Substitutions in a minibinder directed at a plant cupin domain

The binder covers a surface of β-strands and loops on a (S)-ureidoglycine aminohydrolase cupin domain-containing protein from flowering plants (Mesangiospermae). Aromatic side chains lie among charged and polar ones here, and the strands offer backbone groups for hydrogen bonding. All structures and outcomes below are computed predictions of the interface, not laboratory measurements.

Target sequence: MSSSIGSLRFSPSFPLGPRITSRPSPKPLRVYARSDRPLEEIYNVRVERGVSRDRLEELGVERWSSWRSGRCRLPWDWHVDQQVYVVSGEVRVVPEGCRTGERFMRFVAGDLVRYPKWFEADLFFDGPYEERYRFRAYGDDDDDSR

Starting binder, 72 residues: QVEIEDSDNATREELVRFLRGRAAEQLEFVRETGSERYRQVVRNQLKRIIASFPLHSSQESRDSIADEVLAQ

Predicted structure:
Amino acid sequence: MSSSIGSLRFSPSFPLGPRITSRPSPKPLRVYARSDRPLEEIYNVRVERGVSRDRLEELGVERWSSWRSGRCRLPWDWHVDQQVYVVSGEVRVVPEGCRTGERFMRFVAGDLVRYPKWFEADLFFDGPYEERYRFRAYGDDDDDSR
Amino acid sequence: QVEIEDSDNATREELVRFLRGRAAEQLEFVRETGSERYRQVVRNQLKRIIASFPLHSSQESRDSIADEVLAQ
């Protein structure tokens, strides 16, 4: 499988994103039949539900960083993709631009989530909550190797 | 261990520890590359997160805590 070989030496995964402030926008409310699309699809937040132990071992989740919280509200705005596996508890994710309390994403124990870079949201934890996480700030070569 | 038990009452020490842990890879990349632009991106992210903690939301606290996290 050949990827573009011409762009050698770059480490684009961590450079300051130039004018990338493009956050997923909420869809206009009506008119278009997909107004009820899951927020995950609209904002490109990838989720695998009920992830198997084999999948977790393949990813090496037990070696990822650990985070625990009680009741907590975090703004979310990271310049690299981040993977999160929810060990226990739940998080409610309200993307920037969504109306407060009207729609949100919810992830629970067993979910493996990938938040895209520059995704802006408020994350709410009622606690207790525990996750494993890592950043995916790697060059294109790492993507090819999987 | 629980890094933040209750965000309304998180101490400065808890917050610095949390941020150093969560941003560890970003902080390492800042140190490895020496990039002032990456450092400022990370610093601004830290300040936005710190602002959500009521005990530390003043401008002075955001700057102070972010700079402490980036030290080391």
């Amino acid at each position: 499988m050949s990827s573009s070989i011409g762009s050698l030496r770059f480490s684009p995964s961590f450079p300051l994103g130039p004018r990338i402030t493009s956050r997923p926008s909420p869809k206009p409310l009506r008119v278009y039949a997909r107004s009820d699309r899951p927020l995950e699809e609209i904002y490109n937040v990838r989720v695998e539900r009920g992830v198997s132990r084999d999948r977790l071992e393949e990813l090496g989740v037990e070696r990822w960083s650990s985070w625990r919280s009680g009741r907590c509200r975090l703004p979310w705005d990271w310049h690299v993709d981040q993977q999160v596996y929810v060990v226990s508890g739940e998080v409610r994710v309200v993307p920037e631009g969504c109306r407060t309390g009207e729609r949100f994403m919810r992830f629970v124990a067993g979910d493996l989530v990938r938040y895209p870079k520059w995704f802006e949201a408020d994350l709410f934890f009622d606690g207790p909550y525990e996750e494993r996480y890592r950043f995916r700030a790697y060059g294109d070569d790492d993507d090819d190797s999987r | 261990q629980v890094e933040i038990e209750d965000s309304d009452n998180a101490t400065r020490e808890e917050l610095v520890r949390f941020l150093r842990g969560r941003a560890a890879e970003q902080l390492e990349f800042v140190r490895e590359t020496g990039s002032e632009r990456y450092r400022q991106v990370v610093r601004n992210q830290l300040k936005r997160i710190i602002a959500s903690f009521p005990l530390h939301s003043s401008q002075e606290s955001r700057d102070s805590i972010a700079d402490e996290v980036l030290a080391q």

The binder's N-terminal loop runs along target W67 to C72. Its first helix faces target W78, Y133 and F135, and its second lies against P75 to H79. Each trial modifies the best design so far and is compared with it.

1. The substitutions are E3D and F29Y. Binder E3, in the N-terminal loop, rests against target W67 and hydrogen-bonds to the R68 backbone, while F29, in the first helix, has no lasting contact. The variant is predicted to bind more tightly, and both changes are kept. D3 preserves the glutamate's contacts, Y29 reaches target Y138, and binder I4 gains a backbone bond to R68. Added aromatic packing or closer strand pairing could be responsible.

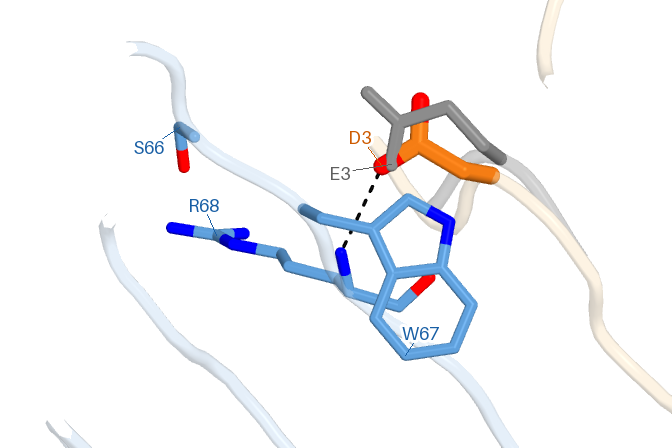
E3D beside target S66, W67 and R68, with the old side chain gray, the new one orange and target residues blue. Each close-up shows one of several predicted models, with close polar atoms joined by dashes; the description keeps to bonds found in a majority of the models.

2. I4N is combined with A23V. Binder I4 pairs its backbone with target R68 and G70 and leans on C72; A23, in the first helix, touches W78. Affinity is expected to fall sharply, and no reliable binding arrangement emerges. Asparagine removes a hydrophobic contact and valine may crowd the tryptophan, but their effects cannot be separated.

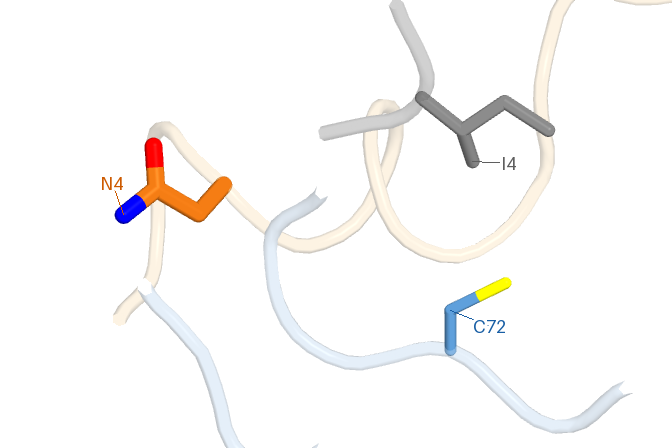
I4N near target C72.

3. F18H and Q26N both alter the first helix, where F18 lies against target W67 and L74, and Q26 against H79. This design is far inferior by the score. H18 still touches W67 and hydrogen-bonds to it but loses L74, whereas N26 retains H79. A polar ring in a hydrophobic site is the likelier cause, though it is not tested alone.

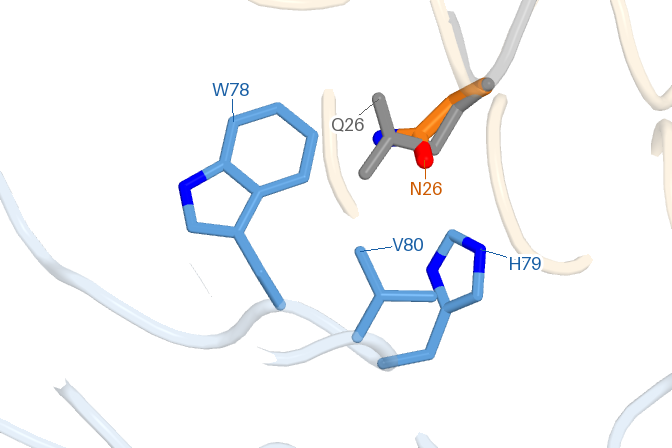
Q26N with target W78, H79 and V80.

4. Next come D3Q and R22E. Binder D3 contacts target W67 and R68. R22, in the first helix, sits among W76, W78 and Y133, hydrogen-bonds to Q82 and forms a salt bridge with E131. The pair is predicted to destabilize the complex greatly, leaving its geometry uncertain. Charge reversal beside E131 plausibly turns attraction into repulsion, although D3Q may contribute.

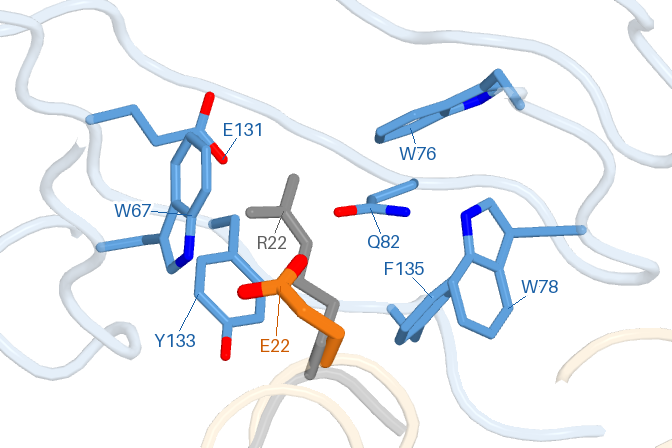
R22E among target W67, W76, W78, Q82, E131, Y133 and F135.

5. L46I changes a second-helix residue that has no consistent contact with the target. It is expected to enhance affinity and is carried forward. I46 makes no consistent contact either, so the interface does not explain the gain; the β-branched side chain may adjust packing within the binder.

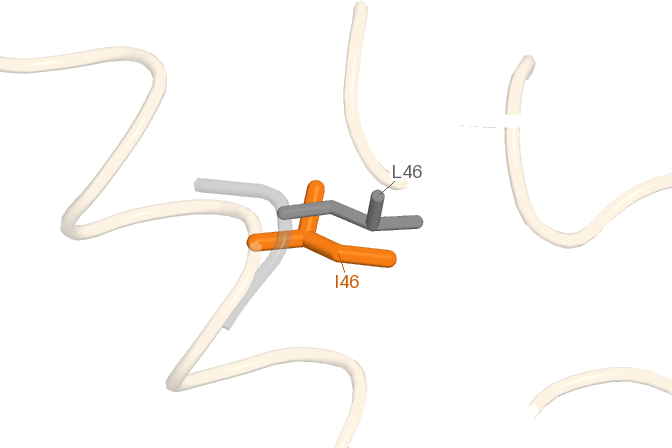
L46I, with no target residue close enough to be drawn.

6. D3L and E5N fall in the N-terminal loop, where D3 meets target W67 and R68, and E5 pairs its backbone with R71. Much weaker binding is predicted. The binder shifts, L3 touches R68 without the former hydrogen bonds or W67 contact, and binder V2 leaves S69. N5 keeps its backbone bond. The strand pairing appears to loosen, and either substitution could be involved.

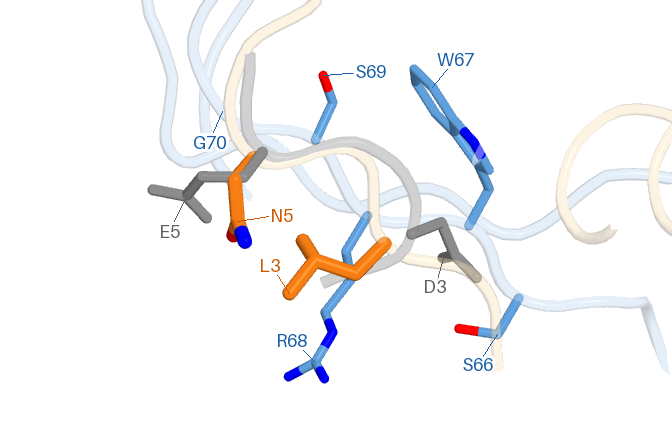
D3L and E5N along target S66 to G70.

7. E25K reverses the charge of a first-helix residue that rests on target F135. The substitution is predicted to destabilize the complex. K25 finds no stable partner and the binder moves. Losing F135 probably matters, and a lysine may also be less welcome on this arginine-rich target.

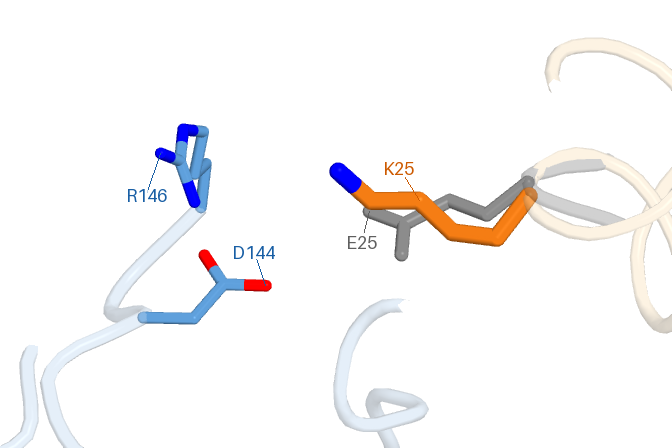
E25K with target D144 and R146.

8. S7D is tried with R48H. Binder S7, in the N-terminal loop, bonds to the backbones of target R71 and R73 and touches C72; R48, in the second helix, forms a salt bridge with D77. By the score the variant is far inferior, and it cannot be placed reliably on the target. Histidine, shorter and mostly neutral, would probably lose the salt bridge, while aspartate may fit the serine's site poorly.

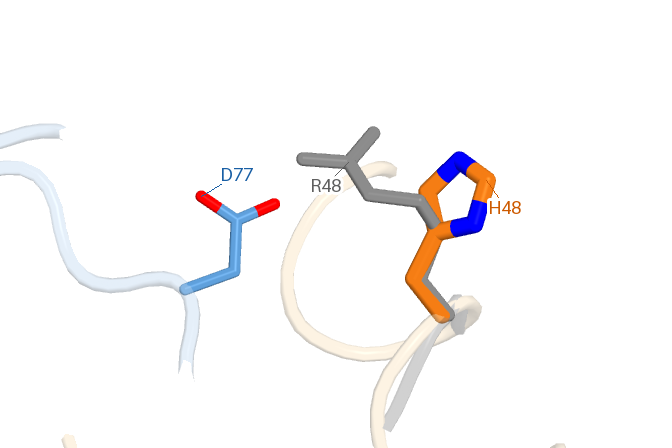
R48H opposite target D77.

9. E5V replaces the loop glutamate whose backbone bonds to target R71. The design is predicted to bind more weakly. V5 maintains that bond, but the binder shifts, bringing its R48 against target D77 and taking its E25 off F135. The side chain evidently has some influence, perhaps through longer-range attraction to nearby target arginines.

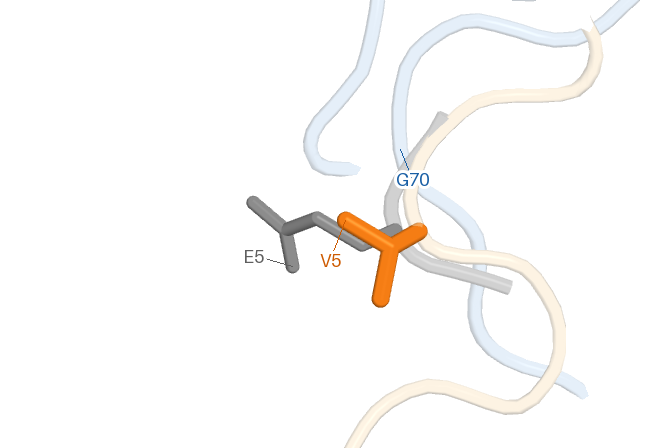
E5V beside target G70.

10. R22W is paired with Y29F. Binder R22 occupies its aromatic site, bonded to target Q82 and E131, and Y29 touches Y138. A large reduction in affinity is expected, with no dependable model of the complex. Since the starting design docks with F29, suspicion falls mainly on the tryptophan, which is bulky and cannot form the salt bridge.

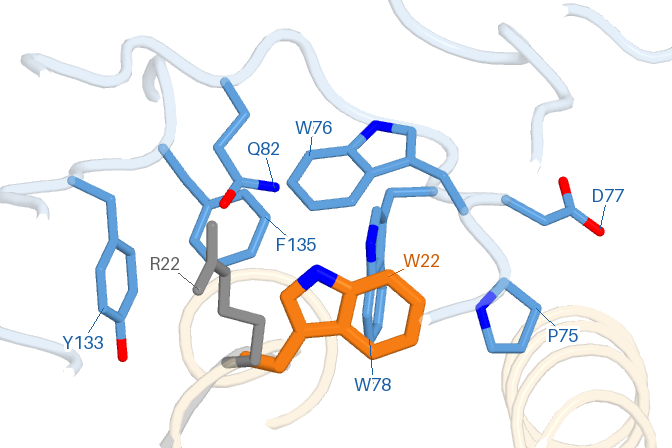
R22W among target P75 to W78, Q82, Y133 and F135.

11. I49L exchanges isomers in the second helix, at a residue lying on target P75 and W78. The result is inferior by the score. L49 touches the same partners, so the contacts offer no explanation; isoleucine's branching may simply fit these rings more closely.

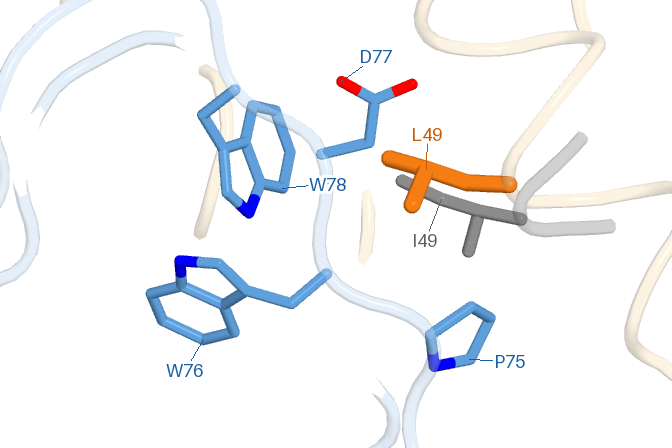
I49L against target P75, W76, D77 and W78.

12. P54M alters the loop after the second helix, where the proline only grazes target R73. The complex is predicted to be strongly destabilized, and the binder's placement becomes uncertain. So marginal a contact hardly accounts for this. Proline restricts the backbone and may hold the neighbouring binder F53 in position against target L74.

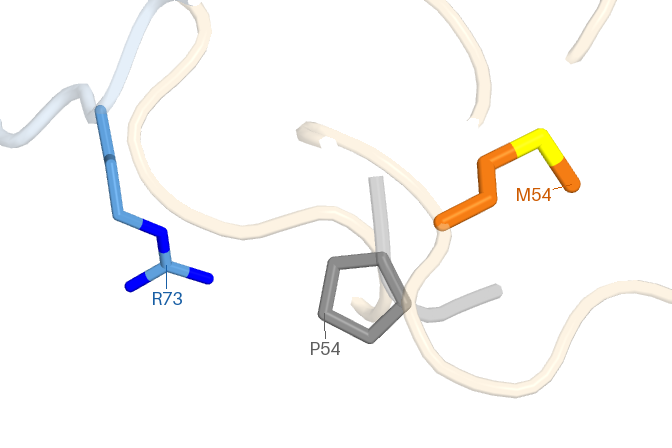
P54M near target R73.

13. The substitutions are I4M and L55A. Binder I4 pairs its backbone with target R68 and G70, while L55, in the loop after the second helix, has no persistent contact. The variant is predicted to bind much more tightly and becomes the best design so far. M4 keeps the pairing and packs against W67 and C72; A55 stays clear of the target. Binder F18 gains W78, A24 gains F135 and R22 adds a backbone bond to Q82, although S52 leaves P75. Flexible methionine plausibly fills the hydrophobic site better, but L55A may share the credit.

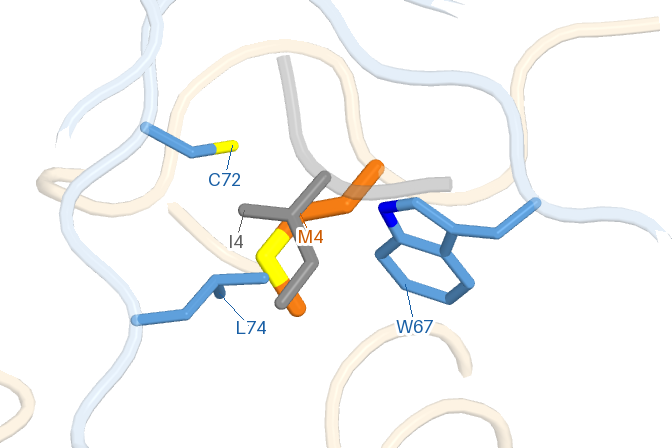
I4M with target W67, C72 and L74.

14. D3A accompanies I46Y. Binder D3 holds target W67 and R68, and I46 now brushes W78. Together they are expected to reduce affinity greatly. A3 scarcely reaches R68, while Y46 meets W76 and the binder shifts. New first-helix contacts with S65, Y133 and F135 appear, but binder M4 loses W67 and C72, and F18 loses W78. A weakened loop or crowding by tyrosine could each displace this hydrophobic packing.

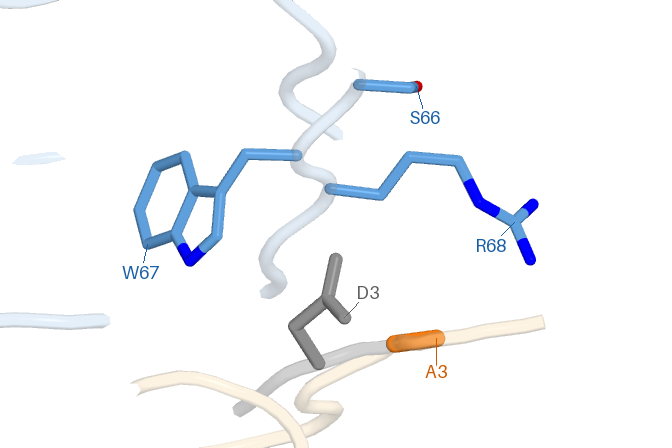
D3A beside target S66, W67 and R68.

15. E5D shortens the residue that pairs with the target R71 backbone, leaving its charge unchanged. The variant is predicted to bind far more weakly. D5 only skims G70 and R71, and binder S7 also loses its backbone bond to R71. In the helices, some contacts are exchanged for others. Charge alone is thus insufficient: aspartate, a poor strand former, probably disturbs the pairing that valine preserves.

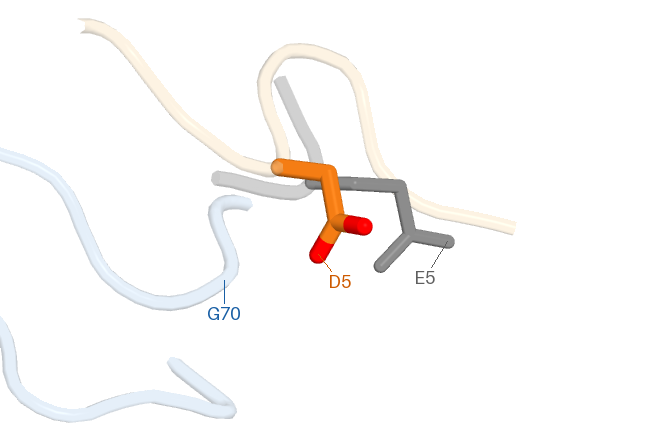
E5D beside target G70.

16. D3E, which restores the starting residue, is combined with S52A. Binder D3 contacts target W67 and R68, and S52, at the end of the second helix, hydrogen-bonds to R73. The score marks this design as far inferior. E3 makes only glancing contact, with binder V2 taking over its partners, which suggests a slip in strand register. A52 keeps the backbone bond to R73 and touches P75 but lacks the hydroxyl. Either change may be responsible.

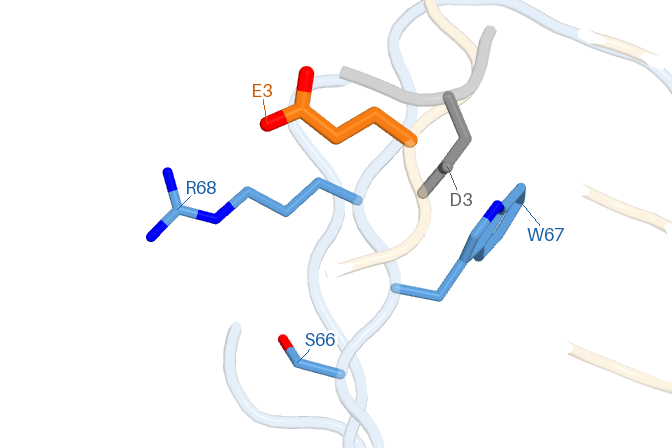
D3E beside target S66, W67 and R68.

17. R37N and Q45S lie in the second helix. R37 has no regular partner in this design, whereas Q45 hydrogen-bonds to target H79 and the D77 backbone. The pair is predicted to destabilize the complex severely. N37 remains unengaged, and S45 bonds to D77 and touches H79 without hydrogen-bonding to it. Despite some gains elsewhere, binder M4 loses C72, E5 its R71 bond and F18 its W78 contact. Serine may be too short to bridge both partners, though R37N cannot be excluded.

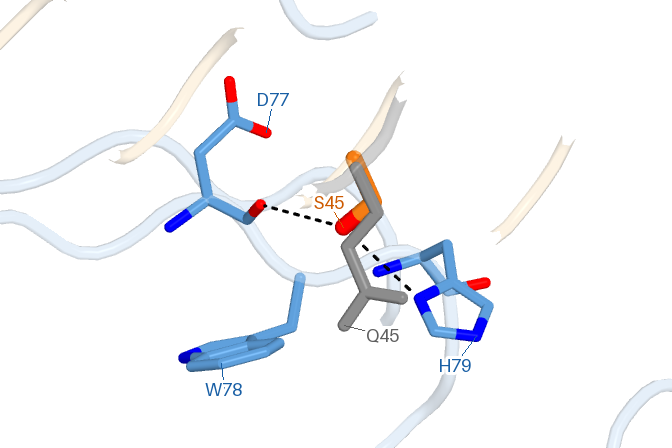
Q45S with target D77, W78 and H79.

18. E5D returns alongside S7L. Both original residues pair with the target R71 backbone, and S7 also contacts C72 and R73. Expected affinity drops steeply, and no credible docking is found. E5D alone is already very unfavorable, so leucine's share is unclear, although its bulk could further obstruct the pairing.

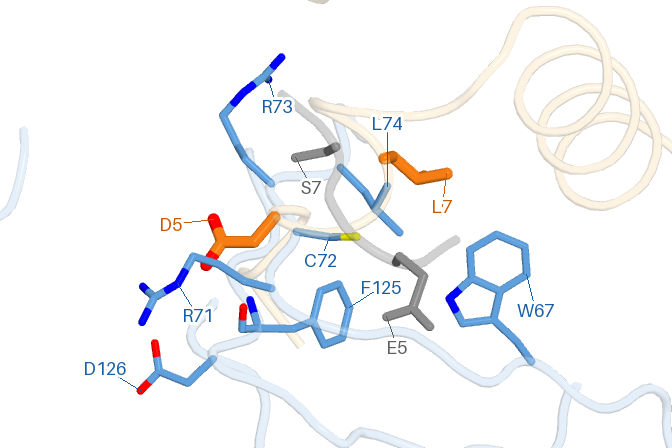
S7L and E5D with target W67, R71 to L74, F125 and D126.

The best design overall is that of trial 13, which carries E3D, I4M, F29Y, L46I and L55A. It is predicted to bind much more tightly than the starting design, with a confidently modelled interface. In this complex binder Y29 rests on target F14 and L16, and Y38 contacts I20, T21 and H79.

Final sequence: QVDMEDSDNATREELVRFLRGRAAEQLEYVRETGSERYRQVVRNQIKRIIASFPAHSSQESRDSIADEVLAQ

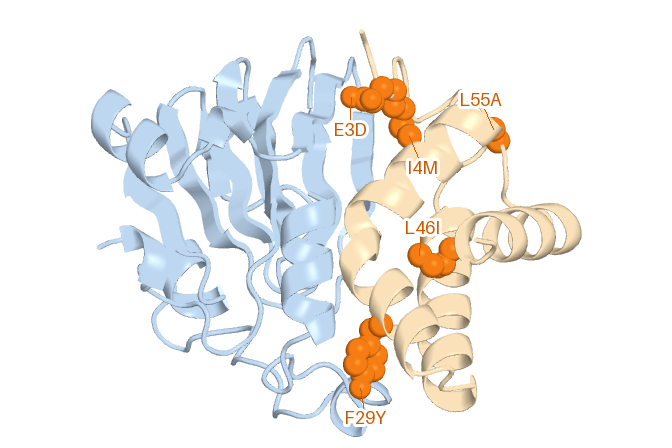
The final complex, with the target pale blue, the binder pale orange and side chains that differ from the start as orange spheres.

The predictions favor a binder whose N-terminal loop pairs with the target backbone from R68 to R73. The preferred residues there are aspartate at binder position 3, methionine at 4 to cover W67 and C72, glutamate at 5 and a small serine at 7. In the helices, the models favor hydrophobic F18 and I49 against target W67, L74, P75 and W78, and a long, positive R22 that lies among the aromatic rings and reaches E131. Binder E25 rests on F135, while Q45, R48 and S52 supply polar partners for H79, D77 and R73. At the margins, I46 and P54 are preferred, possibly for their effect on the binder's own shape.

Single substitutions argue against valine and especially aspartate at 5, lysine at 25, leucine at 49 and methionine at 54. Paired substitutions suggest, less firmly, avoiding polar residues at 4 and 18, an acidic or bulky aromatic residue at 22, and shorter side chains at 45 and 48. Even conservative changes can reduce predicted affinity on this surface, so length and branching deserve as much attention as charge.